The starting design is an 87-residue helical minibinder that lays its first and third helices against a fruit fly protein, Probable trafficking protein particle complex subunit 2 from Drosophila melanogaster.

Target sequence: MSTYYFVIVGQNDNPIYEKEFSTVNKELRKEDHRHLTQFIAHAALDLVDEHKWKTANMQLKSIDRFNQWFVSAFITASQIRFIIVHDNKNDEGIKNFFNEMYDTYIKNSMNAFYRINTPIKSPMFEKKSEIFGRKYLLS

Starting binder: SSSSSSSSAGGPQLTKEERKALHKILKEQLDELLDNPDEKLSKEEREKKKKFIRNLMKEYEPYAKSWLGRLFKIIMNLIIRLIDRKA

Binder helix 1 places H23, L26, K27 and L30 against F39, a helical residue of the target, and helix 3 adds L71, F72 and I75. Salt bridges surround this patch, including binder K27 to target D64 and binder R81 to target D32. All structures and binding effects here are predicted by computer, not measured at the bench. Each round mutates the baseline, meaning the best design so far.

Round 1 tries R81Y, which is expected to hurt binding. The helix 3 arginine pairs with target D32, despite sitting near the target's positively charged R29. Tyrosine removes that repulsion but hardly reaches D32, suggesting that the salt bridge is worth the awkward neighbor.

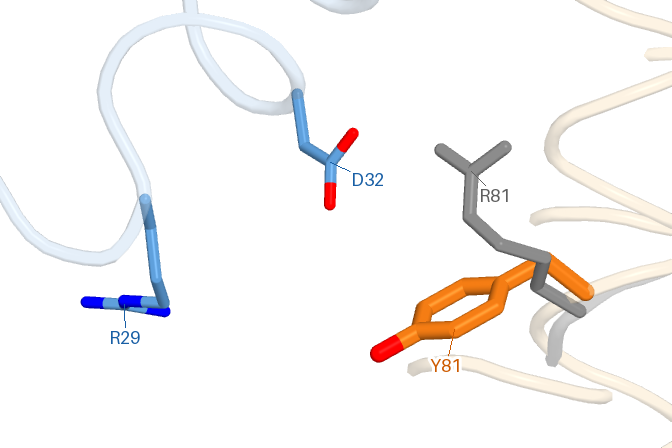
R81Y beside target R29 and D32, with the old side chain in gray, the new one in orange and target residues in blue. Here and below, any dashes link polar atoms that lie close in one sampled model; the description keeps to bonds found in a majority of the models.

In round 2, L26W sends computed binding sharply down. The helix 1 leucine rests against target F39, and with tryptophan there the binder cannot be placed reliably. The double ring is probably too bulky for this spot.

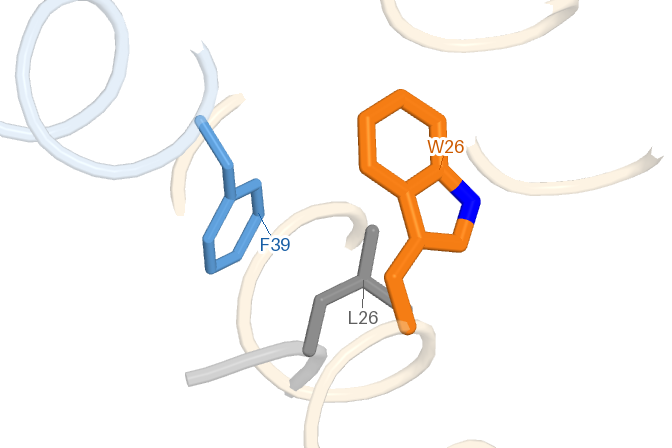
L26W next to target F39.

Round 3, I75K, is predicted to impair binding severely. Isoleucine on helix 3 touches target H35 and F39, while the lysine variant has no convincing bound arrangement. A likely reason is the cost of burying a charge against a hydrophobic surface.

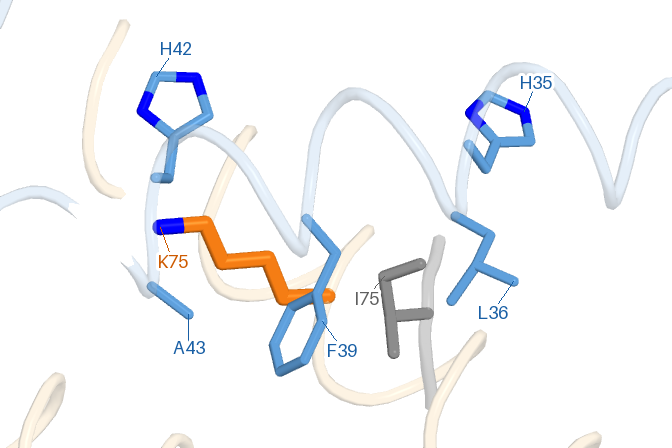
I75K with target H35, L36, F39, H42 and A43.

K27R, in round 4, leaves computed binding about level. Like lysine, arginine lies along target F39 and F66 and pairs with D64. It adds a hydrogen bond to the target's R65 backbone, with no clear payoff, so the starting design remains the baseline.

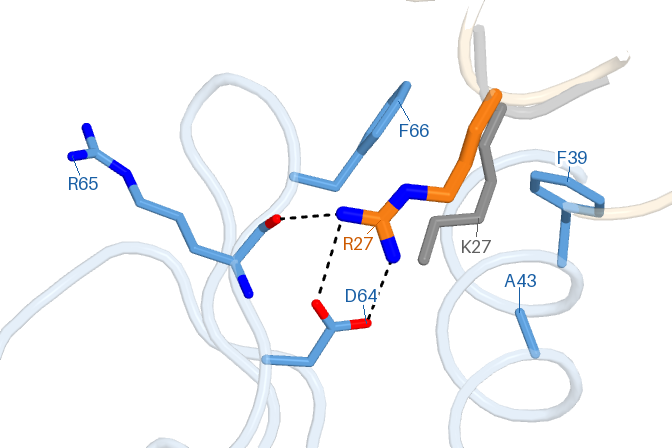
K27R among target F39, D64, R65 and F66.

Round 5 makes H23F+D31E on helix 1, and the pair outperforms the baseline in silico. Phenylalanine gives up histidine's hydrogen bond to target H42 but still nestles against F39, H42 and A43, a patch that may prefer a nonpolar ring. Glutamate, one carbon longer than aspartate, turns a glancing contact with target F66 into real packing. Either could be responsible, and both are carried forward.

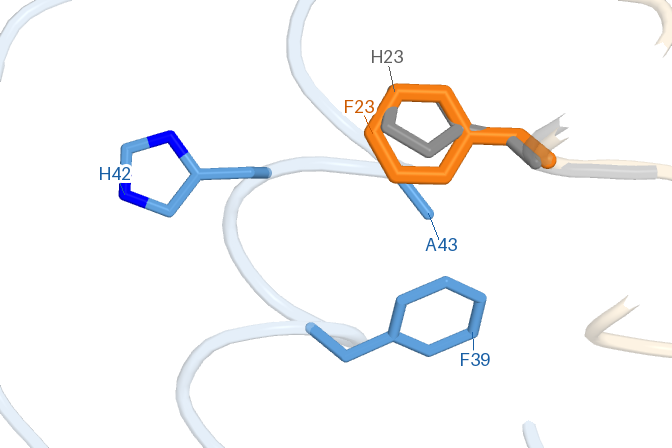
H23F against target F39, H42 and A43.

Round 6 brings D35Y, with little predicted effect. The helix 1 aspartate hydrogen-bonds to target N67, which tyrosine only brushes. Binder R19 also loses its salt bridges to target D13 and D46, hinting that none of these polar links is decisive. The baseline keeps D35.

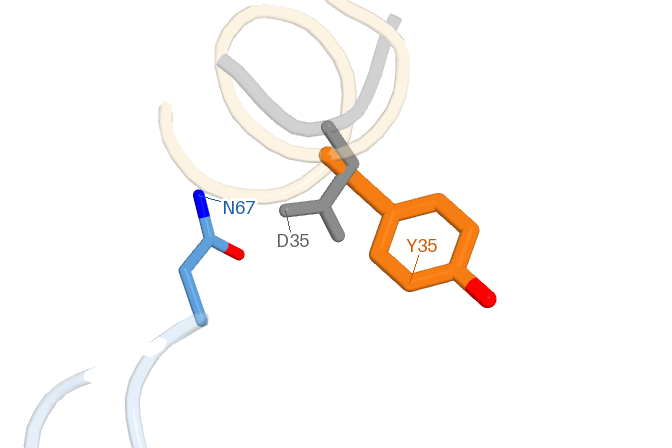
D35Y near target N67.

Round 7 repeats R81Y on the updated baseline, and it underperforms in silico again. The bridge to target D32 disappears, and a new one between binder R85 and target E27 does not appear to compensate. Binder R19 loses its bridges too, but that was tolerated in round 6, leaving the D32 pairing as the likelier explanation.

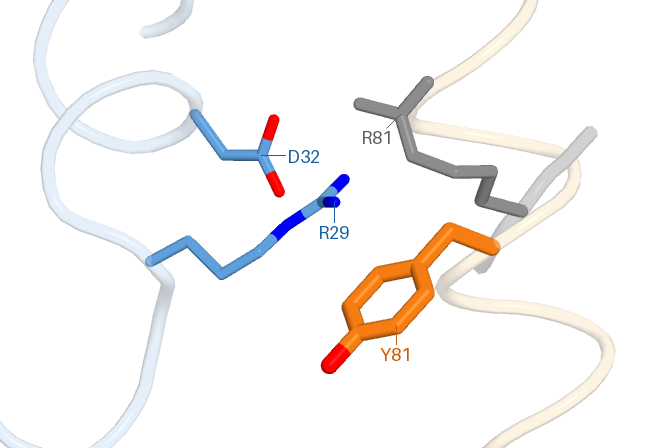
R81Y with target R29 and D32.

In round 8, R19K+W67Y is predicted to improve binding. On helix 1, lysine drops arginine's bridges to target D13 and D46 and finds no lasting partner. On helix 3, tyrosine covers target P15 and H42 as tryptophan did. The smaller ring might fit more comfortably, but the contacts neither explain the gain nor separate the two mutations. Both join the baseline.

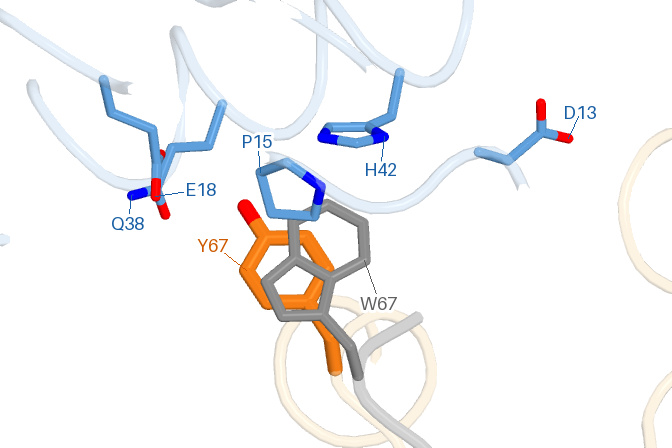
W67Y with target D13, P15, E18, Q38 and H42.

Round 9 tests I74A, and computed binding goes up. This helix 3 position touches target H35 before and after, so the contacts offer no clear cause. Perhaps the smaller side chain lets the helix settle with less crowding. The alanine is kept.

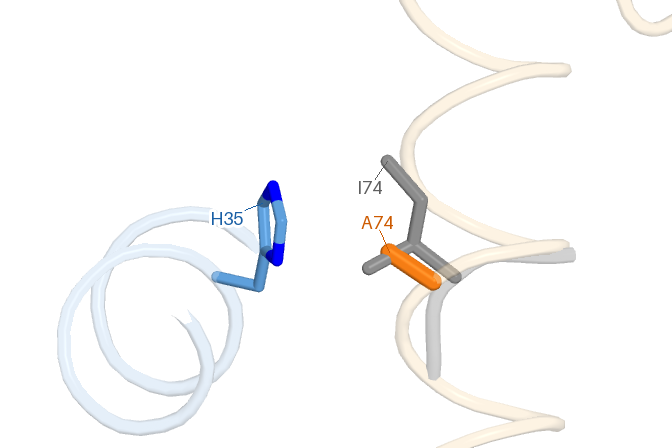
I74A beside target H35.

K27Y, in round 10, is expected to hurt badly. Tyrosine still lies against target F39 and F66 and even hydrogen-bonds to the R65 backbone, but it cannot form a salt bridge with D64. New contacts from the binder's serine-rich tail do not rescue it. Since arginine is tolerated here, positive charge looks like the missing ingredient.

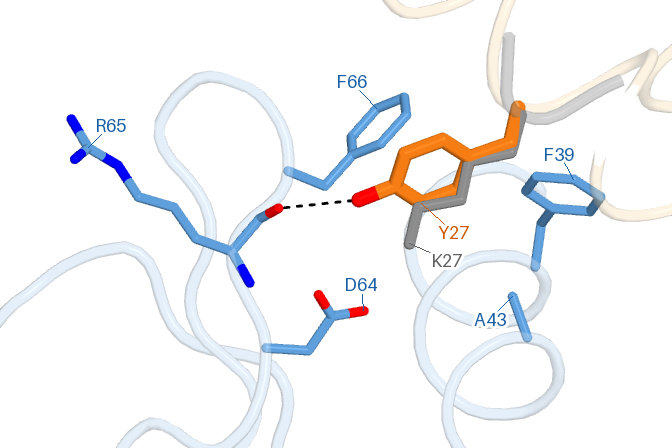
K27Y among target F39, D64, R65 and F66.

Round 11 combines K27R+Q29A and roughly ties the baseline in silico. Arginine again keeps the bridge to target D64 and reaches the R65 backbone. Position 29, also on helix 1, makes no consistent target contact as either glutamine or alanine. The pair is not adopted.

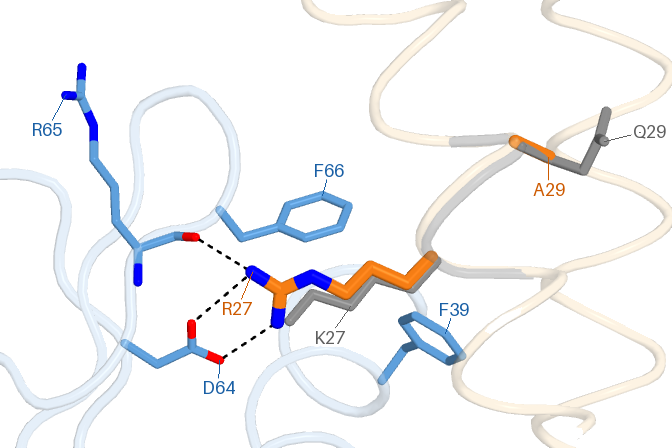
K27R+Q29A with target F39, D64, R65 and F66.

With K27I+E31I in round 12, computed binding falls steeply. The original residues both lean on target F66, with lysine also reaching F39 and D64, but the mutant yields no trustworthy complex. Losing the charge at 27 would fit round 10, though the isoleucine at 31 may share the blame.

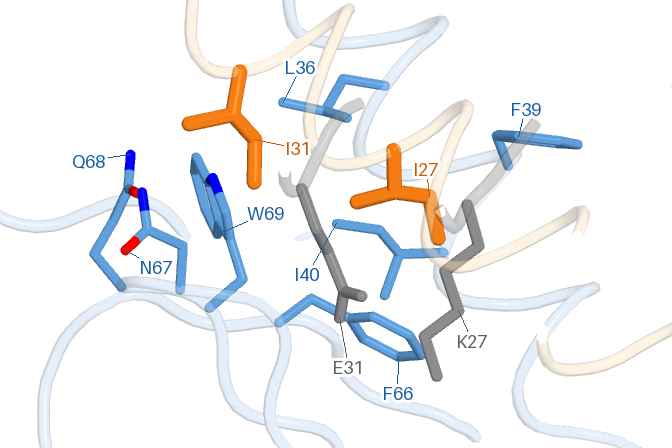
K27I+E31I near target L36, F39, F66 and N67.

Round 13, L30W+L71D, underperforms by a wide margin in silico. Binder L30 contacts target F39 and F66 from helix 1, while L71 meets target H35, Q38 and F39 from helix 3. With both replaced, the binder's placement becomes uncertain. Extra bulk, a buried negative charge or both could be at fault.

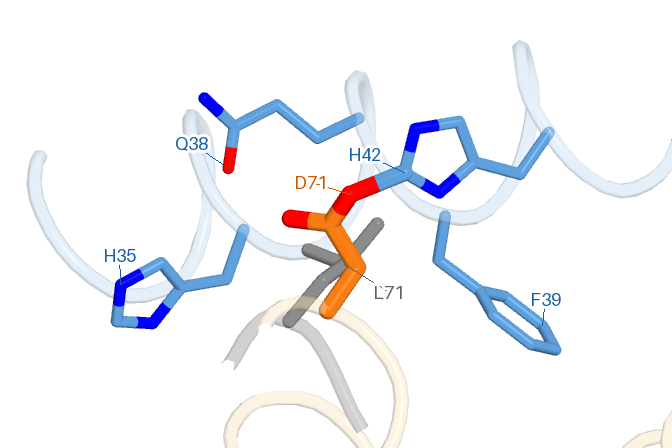
L71D facing target H35, Q38, F39 and H42.

Round 14 returns to K27R alone, which is now expected to help slightly. Arginine retains the packing and the bridge to target D64 and adds the R65 backbone hydrogen bond, while binder L78 picks up target L36. It enters the baseline, although its neutral showings in rounds 4 and 11 suggest a marginal advantage that depends on the surrounding sequence.

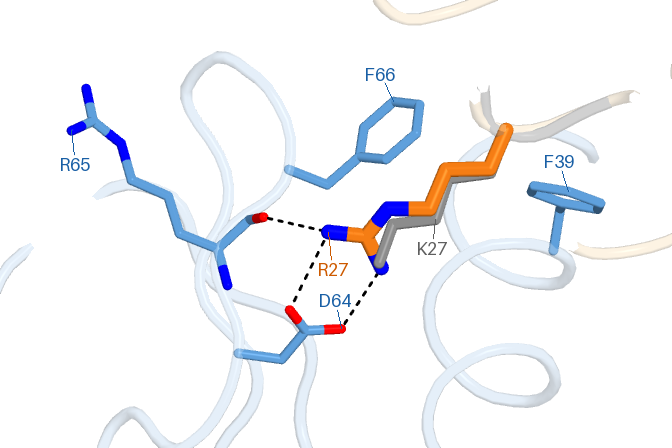
K27R alongside target F39, D64, R65 and F66.

In round 15, K49F+I75V makes no appreciable difference to computed binding. Position 49, on helix 2, has no regular target partner in either form. Valine at 75 keeps target F39 but lets go of H35, and nearby leucine contacts shift. A smaller hydrophobic residue seems acceptable where lysine was not, but the baseline stays as it is.

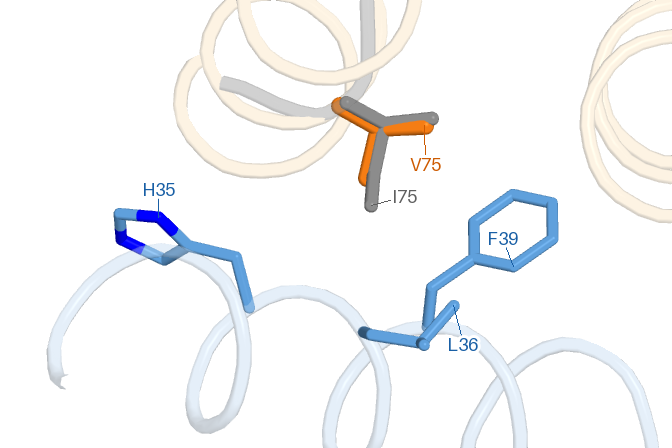
I75V with target H35, L36 and F39.

The best design is therefore the one from round 14, carrying R19K+H23F+K27R+D31E+W67Y+I74A. It is predicted to bind far better than the start, and its interface is modelled with confidence.

Final binder: SSSSSSSSAGGPQLTKEEKKALFKILREQLEELLDNPDEKLSKEEREKKKKFIRNLMKEYEPYAKSYLGRLFKAIMNLIIRLIDRKA

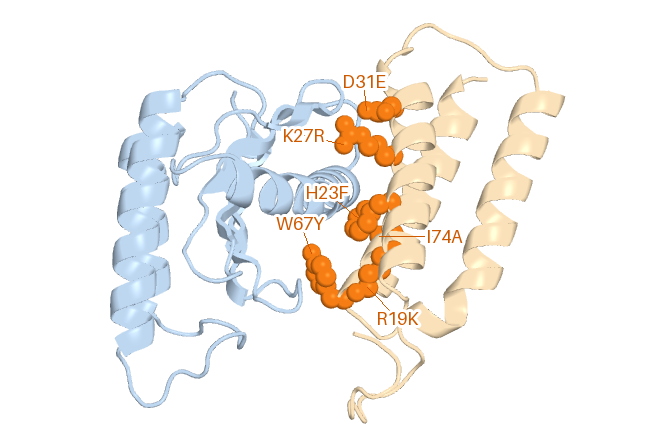
The whole final complex, with the target in pale blue, the binder in pale orange and side chains that differ from the start as orange spheres.

For this target, the predictions favor a snug hydrophobic cluster around its F39, supplied by binder F23, L26 and L30 on helix 1 and L71, F72 and I75 on helix 3. At the edges, the best design sets a small alanine at 74 against target H35, tyrosine at 67 against target P15 and H42, and glutamate at 31 against target F66. Of these three choices, only the alanine was tested alone.

The predictions also favor two positive charges on the binder: arginine or lysine at 27 for target D64, and arginine at 81 for target D32. The salt bridges from binder position 19 appear dispensable. What they argue against is trading either key charge for a neutral side chain, putting tryptophan at 26 or placing lysine at 75. Tryptophan at 30 combined with aspartate at 71 is likewise best avoided.